Engineer: The target is the small ribosomal subunit protein bS20 from Bacteroidota, possibly a single domain of it: MPCCFCIISVVQERLHNRYYAKTTRNAIKKLRETTEKEAAAEQYPVVAAMLDKLAKNNVIHKNKANNLKSQLAQHVNNL

The starting antibody Fv has these heavy and light variable domains: VH: QVQLQQPGAELVKPGASVKLSCKASGYTFTDYNMHWVKQRPGHGLEWIGEILPKKGITNYNEKIQKKATLTADKSSSTAFMQLSSLTSEDSAVYYCARGENHSYMDVWGAGTTVTVSS VL: DILLTQSPAILSVSPGERVSFSCRASQSVSAGLHWYQQRTNGSPRLLIKYGKLLASGIPSRFSGSGSGTDFTLSINSVESEDIANYYCQQDMDRRPTFGSGTKLEIK

This is the structural model for those sequences.
């Protein structure tokens, strides 16, 4: 049988991933709402790294992360 | 002004426990992660874990022996780290540090020097 | 496990010289690498976030570059107050880790 501490660790990991995914979605929303080019350009590497972290930790598929990064880069470039 | 207040020193005996505090001020305590970092004399920085005070969610360094339990008291804007079963290898400076977006640590406390001595 | 290798362990330079610190990751960390300064008897201080973004209140003589596995912190004209240890930190695999540090000395 798995030990109680192993089960608790898995639950905490899943909660942390869910919270980080929410934090990432909020950062994406903030970047999409940013209309000043310099401010958006400063935010983009942060949001891109957050998406890459979600993909590395198997919270989202890498294709989703790459698609979102491309959409956000285009947003920043068109400002 | 954003500040993290830590007591300067704690002297404890081997086998005992100690509870270290980190009182936050100048910002909304529940909006940021709180990290804990260990530094032994002449050594680099070792991440112990983090707590998300809003929900009490913790994330611990799985590559080291677990000695720490992280808690937070939202009403006092204070994060705590309890260290148990102390040995001389636990003698170190322990920093609390505020984290943004689960990423970097932008504000650091002055650190608490824990000395484990018989 | 993501290992951060900082080189060299000690940099010894004269005031006014340009200095560069290297941090290499054993696997890609994307832009998730940050730099800290720690003076003797001081707390770590964030210098550079996400490889290249200057942290609040940090003098412009500090800069960062790199992505993926190879990162560089630079000081374009070293001052005596820059005597410190410098650490890189990654955050990609849910467990932040720090490099072993590079000590900056002034001749």
């Amino acid at each position: 049988m798995p030990c109680c501490f192993c089960i608790i660790s898995v639950v905490q990991e899943r909660l942390h991933n869910r919270y980080y995914a929410k934090t990432t979605r909020n950062a994406i929303k903030k970047l999409r709402e940013t209309t000043e080019k310099e401010a958006a350009a400063e935010q983009y590497p942060v949001v891109a790294a957050m998406l890459d972290k979600l993909a590395k930790n198997n919270v989202i598929h890498k294709n989703k992360a790459n698609n979102l990064k491309s959409q956000l880069a285009q947003h920043v470039n068109n400002l | 002004q954003v500040q993290l207040q830590q007591p300067g020193a704690e002297l404890v005996k081997p086998g005992a426990s100690v509870k270290l505090s980190c009182k936050a001020s100048g910002y909304t305590f529940t909006d940021y992660n709180m990290h804990w970092v260990k530094q032994r004399p002449g050594h680099g920085l070792e991440w112990i874990g983090e707590i998300l005070p809003k929900k009490g969610i913790t994330n611990y360094n799985e590559k080291i022996q677990k000695k720490a339990t992280l808690t937070a008291d939202k009403s006092s804007s204070t994060a705590f780290m309890q260290l148990s079963s102390l040995t001389s290898e636990d003698s170190a400076v322990y920093y609390c540090a505020r984290g943004e977006n689960h990423s970097y640590m932008d504000v650091w406390g002055a650190g608490t020097t824990v000395t484990v001595s018989s | 496990d993501i290992l951060l290798t900082q080189s060299p362990a000690i940099l010894s330079v004269s005031p006014g010289e340009r200095v560069s610190f290297s941090c290499r990751a054993s696997q890609s960390v994307s832009a998730g690498l940050h730099w800290y300064q720690q003076r003797t008897n001081g707390s770590p201080r964030l210098l550079i976030k996400y490889g290249k973004l200057l942290a609040s209140g940090i003098p412009s003589r500090f800069s960062g570059s790199g992505s993926g596995t190879d990162f560089t912190l630079s000081i374009n004209s070293v001052e005596s107050e820059d005597i410190a240890n410098y650490y890189c930190q990654q955050d990609m695999d849910r467990r932040p880790t720090f490099g072993s540090g590079t000590k900056l000395e002034i001749k």

Where does it sit?

Analyst: On a helical surface. Every structure and binding outcome here is a prediction, with nothing measured. Numbering is sequential along each chain, and antibody residues are marked heavy or light; unmarked ones are the target's. The heavy chain mainly covers Gln12 to Thr23, including His16, Tyr19 and Tyr20. The light chain mainly covers Glu42 to Asn57, where nonpolar Val46 and Ala49 lead into Asp52, Lys53 and Lys56.

Engineer: What happens with light Tyr50→Trp/Met92→Glu/Arg94→Ser?

Analyst: Predicted binding is far weaker, and no reliable pose emerges. In the starting design, light Tyr50 rests on Val46 and Ala49, light Met92 lies against Asp52, Lys53 and Lys56, and light Arg94 pairs with Glu13. A carboxylate beside Asp52 or a bulkier ring could be the trouble, but the effects can't be separated. The start remains the incumbent, the best design so far.

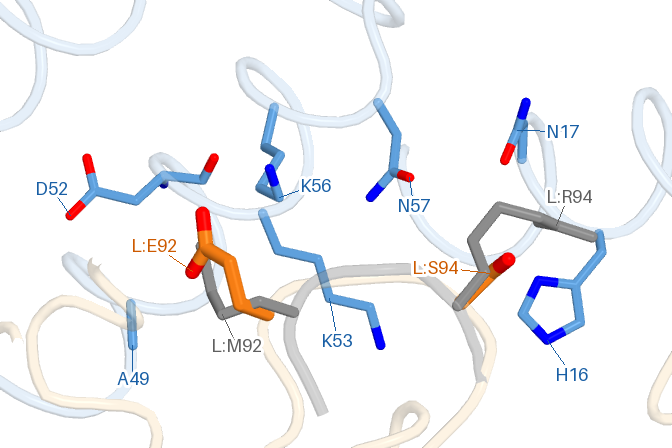
Light Met92→Glu/Arg94→Ser overlaid on the incumbent's pose near Asp52, Lys53 and Asn57, with old side chains gray, new ones orange and target residues blue. These views use one predicted model apiece and draw its polar contacts as dashes; only those that persist from model to model count as bonds in the text.

Engineer: How about heavy Asn101→Thr with light Leu53→Val/Asp93→Gly?

Analyst: That ranks far lower. Heavy Asn101 fits against Thr23 and Met50, whereas threonine only grazes Tyr20. Light Leu53 reaches Glu42, but valine just brushes Pro45, and light position 93 is marginal either way. Hydrogen bonds to Gln12 and Asn57 also go, so the shorter side chains may loosen the whole fit.

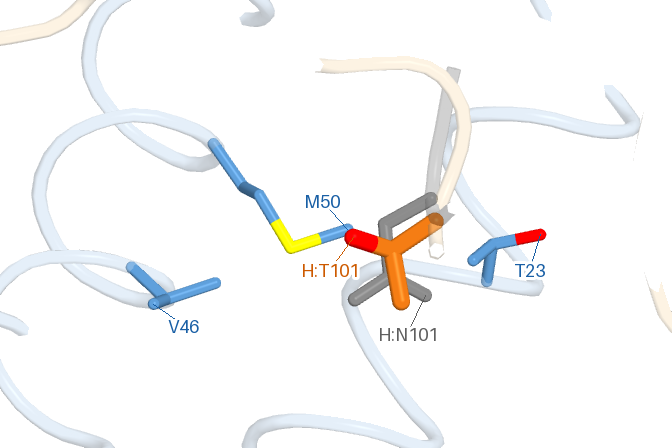
Heavy Asn101→Thr with Thr23, Val46 and Met50.

Engineer: And light Arg94→Asn alone?

Analyst: Predicted affinity is about the same. The salt bridge to Glu13 disappears, but asparagine keeps a hydrogen bond to Asn17 and settles against His16. The charge pair seems dispensable when a compact amide takes over. The incumbent stays.

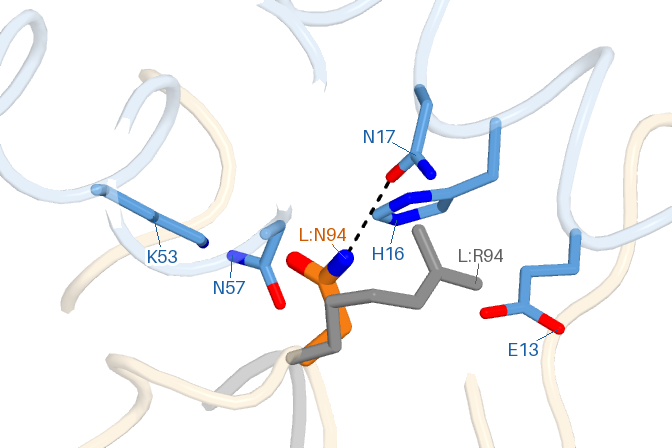
Light Arg94→Asn with Glu13, His16 and Asn17.

Engineer: What does light Ala31→Asp do?

Analyst: The design is predicted to bind far more weakly. This CDR-L1 alanine sits at the edge of contact with Pro45 and Ala49. Aspartate skims Ala49 and finds no partner for its charge, which is probably costly beside a nonpolar patch. Light Leu53 also shifts from Glu42 to Pro45, and heavy Thr58 loses a hydrogen bond to Gln12.

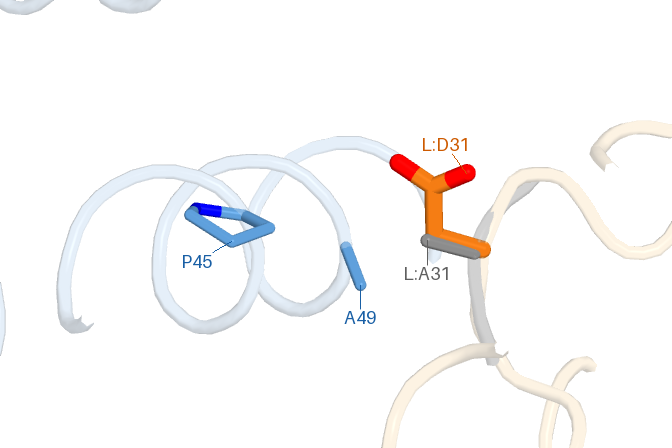
Light Ala31→Asp with Pro45 and Ala49.

Engineer: How does heavy Asn59→Ser fare?

Analyst: It ranks level with the incumbent and isn't kept. The CDR-H2 asparagine leans on His16, while the smaller serine hardly reaches it, suggesting that this modest contact contributes little.

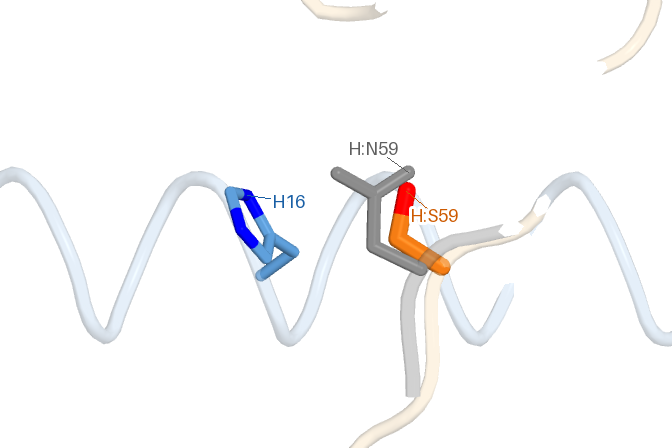
Heavy Asn59→Ser with His16.

Engineer: And heavy Glu50→Asp?

Analyst: Predicted binding is essentially unchanged. Glutamate hydrogen-bonds to His16; aspartate, one methylene shorter, makes no lasting contact. Bonds from heavy Thr58 to Gln12 and from the light Met92 backbone to Asn57 vanish too. The contacts don't explain why this costs so little, and glutamate stays.

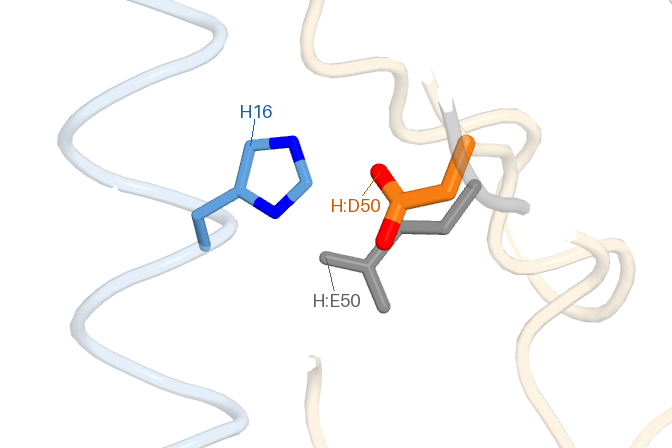
Heavy Glu50→Asp with His16.

Engineer: What about light Gln27→Glu?

Analyst: The ranking barely moves, so glutamine stays. Its hydrogen bond to Lys56 becomes a salt bridge. Water competes well for charged groups, which may be why the new pair brings no net gain.

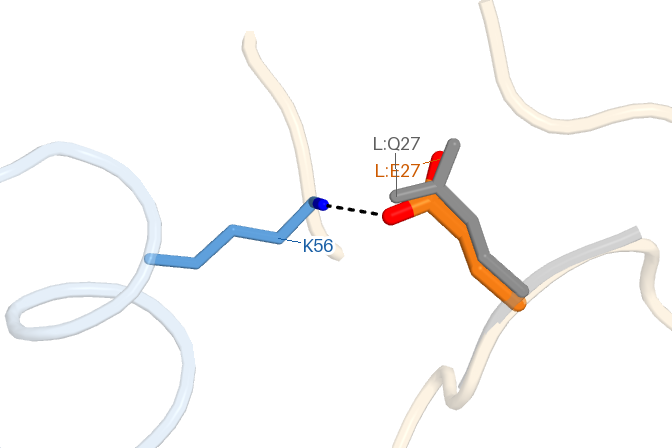
Light Gln27→Glu with Lys56.

Engineer: Take heavy Asn33→Met/His102→Pro with light Arg94→Asn.

Analyst: This is predicted to bind more tightly and becomes the incumbent. Heavy Asn33 has no stable contact, whereas methionine lies against Tyr19, a good match for an aromatic ring. In CDR-H3, heavy His102 touches Tyr19 and Tyr20 and bonds to Lys53 through its backbone; proline meets Met50, which heavy Asn101 releases. Light Asn94 now hydrogen-bonds to Lys53 in place of arginine's links to Glu13 and Asn17. That mutation is neutral alone, so the gain plausibly involves the heavy changes, though neither is isolated.

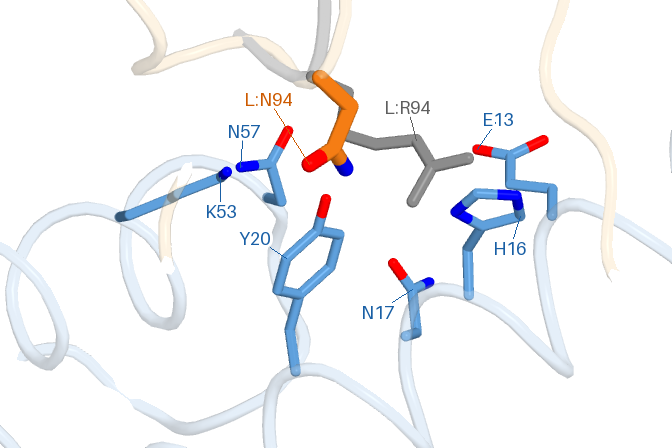
Light Arg94→Asn with Glu13, Asn17 and Lys53.

Engineer: From there, what about light Ser30→Gly/Tyr50→Arg/Asn94→Ser?

Analyst: Predicted affinity is much lower, with no dependable placement on the target. Glycine removes the light Ser30 hydroxyl that bonds to Asp52, arginine brings charge to where light Tyr50 covers Val46 and Ala49, and serine may be too short to replace light Asn94 at Lys53. Any of these could contribute.

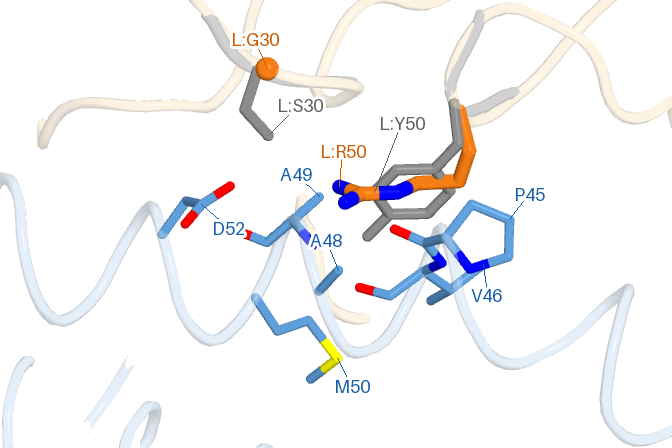
Light Ser30→Gly/Tyr50→Arg overlaid on the incumbent's pose near Val46, Ala49 and Asp52.

Engineer: And heavy Tyr32→His/Asn59→Tyr/Ser103→Asn?

Analyst: It ranks higher, and all three mutations carry forward. Heavy Tyr59 spans Glu13 and His16, where asparagine reaches only His16. Heavy Asn103 trades serine's hydrogen bond with Tyr20 for packing against that ring and a bond to Lys53. Heavy His32 only brushes Tyr19, where tyrosine has no regular contact.

Nearby, heavy Glu50 engages Tyr20 and the heavy Asp31 backbone bonds to Tyr19, although heavy Asn101 leaves Thr23 and heavy Pro102 leaves Met50. Fuller coverage of the target's rings may explain the gain, which belongs to the set.

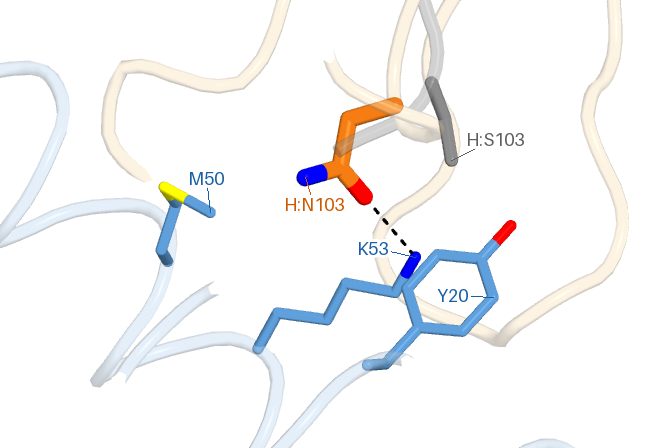
Heavy Ser103→Asn with Tyr20, Met50 and Lys53.

Engineer: How does heavy Asn101→Ile with light Ser30→Phe/Tyr50→Lys do?

Analyst: Predicted binding is much weaker, and the pose is too uncertain to read. In the incumbent, heavy Asn101 only skims Val46 and Met50, so it has little contact to lose. Phenylalanine can't reproduce the light Ser30 bond to Asp52 and may crowd it, while lysine replaces the ring over Val46 and Ala49 with a charged chain. The light changes are plausible causes, but unproven.

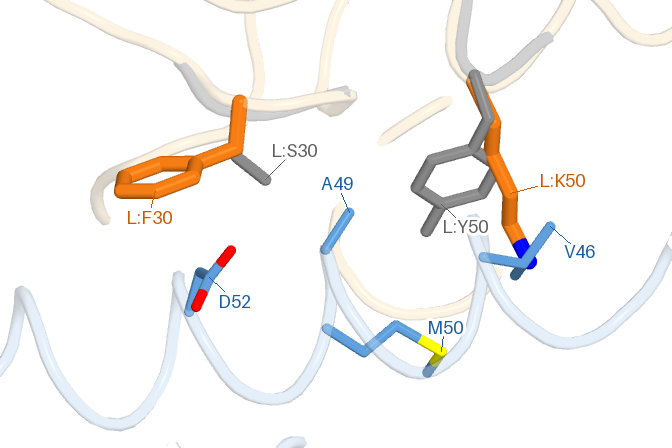
Light Ser30→Phe/Tyr50→Lys overlaid on the incumbent's pose near Val46, Ala49 and Asp52.

Engineer: What about heavy Tyr59→Asn with light Asp91→Asn/Asp93→Ser?

Analyst: That falls far lower in the ranking. Heavy Asn59 touches and hydrogen-bonds to His16 but gives up tyrosine's reach to Glu13. Light Asn91 retains the backbone bond to Lys53, and light Ser93 stays peripheral. Heavy Asp31 and heavy Pro102 lose contacts with Tyr19, and heavy Glu50 stops packing against Tyr20, so the heavy chain's grip appears to slacken.

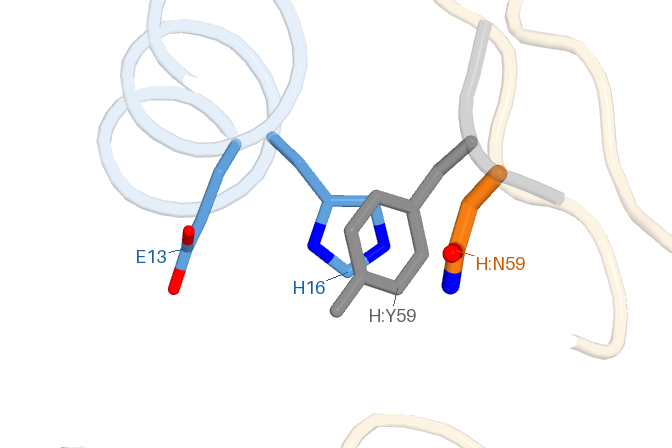
Heavy Tyr59→Asn with Glu13 and His16.

Engineer: And light Asp91→Asn by itself?

Analyst: Predicted affinity is higher, making this the incumbent. The CDR-L3 residue bonds to Lys53 through its backbone either way, and light Met92 actually loses contact with Lys56, so the contacts don't account for the gain. Perhaps a neutral amide is easier to bury than a carboxylate. The result also suggests that the previous design's drop involves heavy Tyr59→Asn, light Asp93→Ser or both.

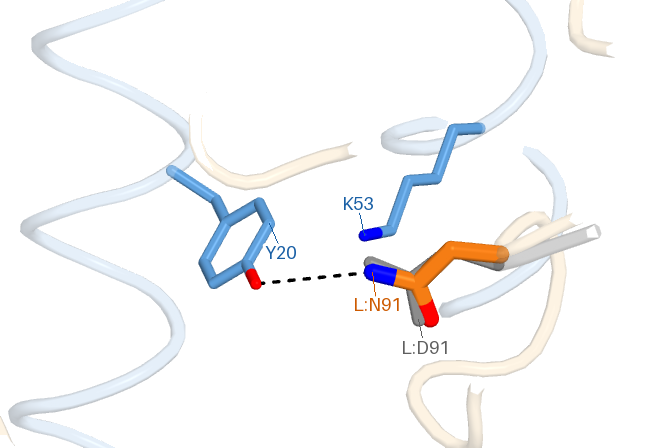
Light Asp91→Asn with Tyr20 and Lys53.

Engineer: What comes of heavy Glu50→Ser/Tyr59→Phe with light Leu53→Ile?

Analyst: It is predicted to bind much more weakly, without a credible pose. In this incumbent, heavy Glu50 packs against and hydrogen-bonds to both His16 and Tyr20, a reach serine probably lacks. Yet aspartate is tolerated there in the starting design, so I can't blame shortening alone. Heavy Tyr59 also loses its hydroxyl near Glu13 and His16, and light Leu53 changes shape beside Glu42.

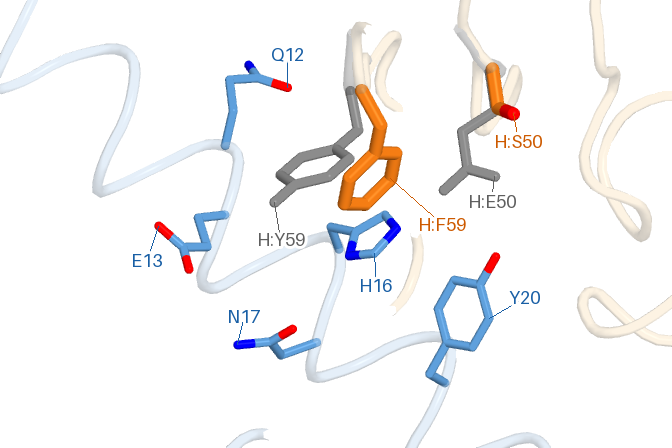
Heavy Glu50→Ser/Tyr59→Phe overlaid on the incumbent's pose near Glu13, His16 and Tyr20.

Engineer: And heavy Ile57→Thr with light Ser30→Leu/Asn94→Gly?

Analyst: The ranking is far lower, and the model finds no trustworthy arrangement. Threonine offers less nonpolar surface than heavy Ile57 presents to Leu15 and His16. Leucine can't supply the light Ser30 bond to Asp52, and glycine removes the light Asn94 side chain that serves His16 and Lys53. Their shares of the loss are unknown.

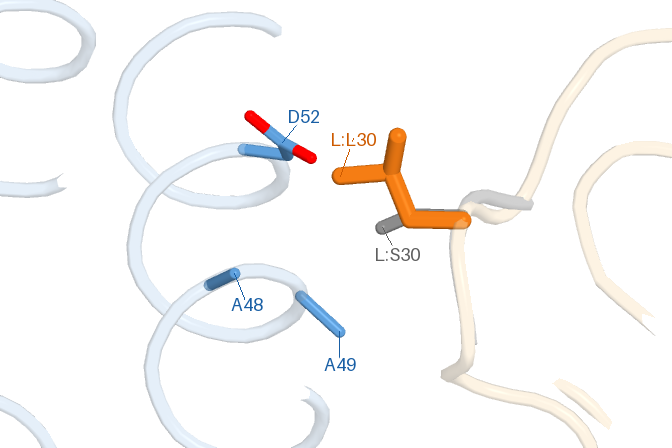
Light Ser30→Leu overlaid on the incumbent's pose near Ala48, Ala49 and Asp52.

Engineer: Which design is best overall?

Analyst: The one carrying heavy Tyr32→His/Asn33→Met/Asn59→Tyr/His102→Pro/Ser103→Asn and light Asp91→Asn/Arg94→Asn. It ranks far higher than the start, and its interface is predicted with confidence: VH: QVQLQQPGAELVKPGASVKLSCKASGYTFTDHMMHWVKQRPGHGLEWIGEILPKKGITYYNEKIQKKATLTADKSSSTAFMQLSSLTSEDSAVYYCARGENPNYMDVWGAGTTVTVSS VL: DILLTQSPAILSVSPGERVSFSCRASQSVSAGLHWYQQRTNGSPRLLIKYGKLLASGIPSRFSGSGSGTDFTLSINSVESEDIANYYCQQNMDNRPTFGSGTKLEIK

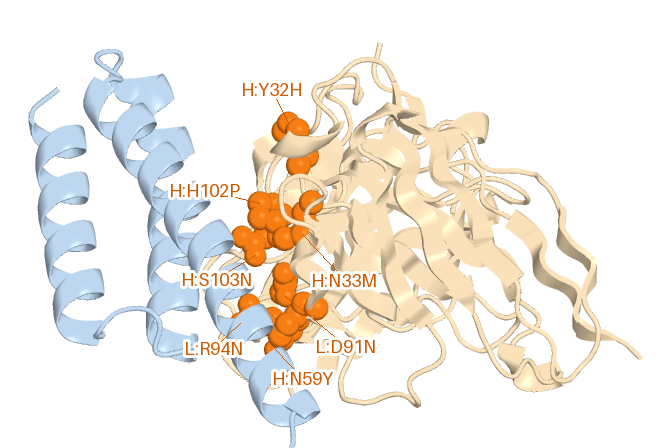
The whole final complex, with the target pale blue, the antibody pale orange and side chains that differ from the start as orange spheres.

Engineer: So what does this target want from a binder?

Analyst: The predictions favor close coverage of His16, Tyr19 and Tyr20. Nonpolar heavy Met33, Leu52 and Pro102 surround Tyr19, heavy Ile57 and Tyr59 cover His16, and heavy Glu50 links His16 to Tyr20. Around Lys53 they favor neutral amides: heavy Asn103 and light Asn94 offer hydrogen bonds, and light Asn91 bonds through its backbone. Salt bridges to Glu13 or Lys56 show no clear advantage.

They also favor keeping small, polar light Ser30 at Asp52, aromatic light Tyr50 over Val46 and Ala49, and light Leu53 and Met92 packed alongside. Every design replacing one of these ranks far lower, though always with other mutations present. The clearest thing to avoid is aspartate at light position 31, beside Pro45 and Ala49, where small, uncharged alanine gives much stronger predicted binding.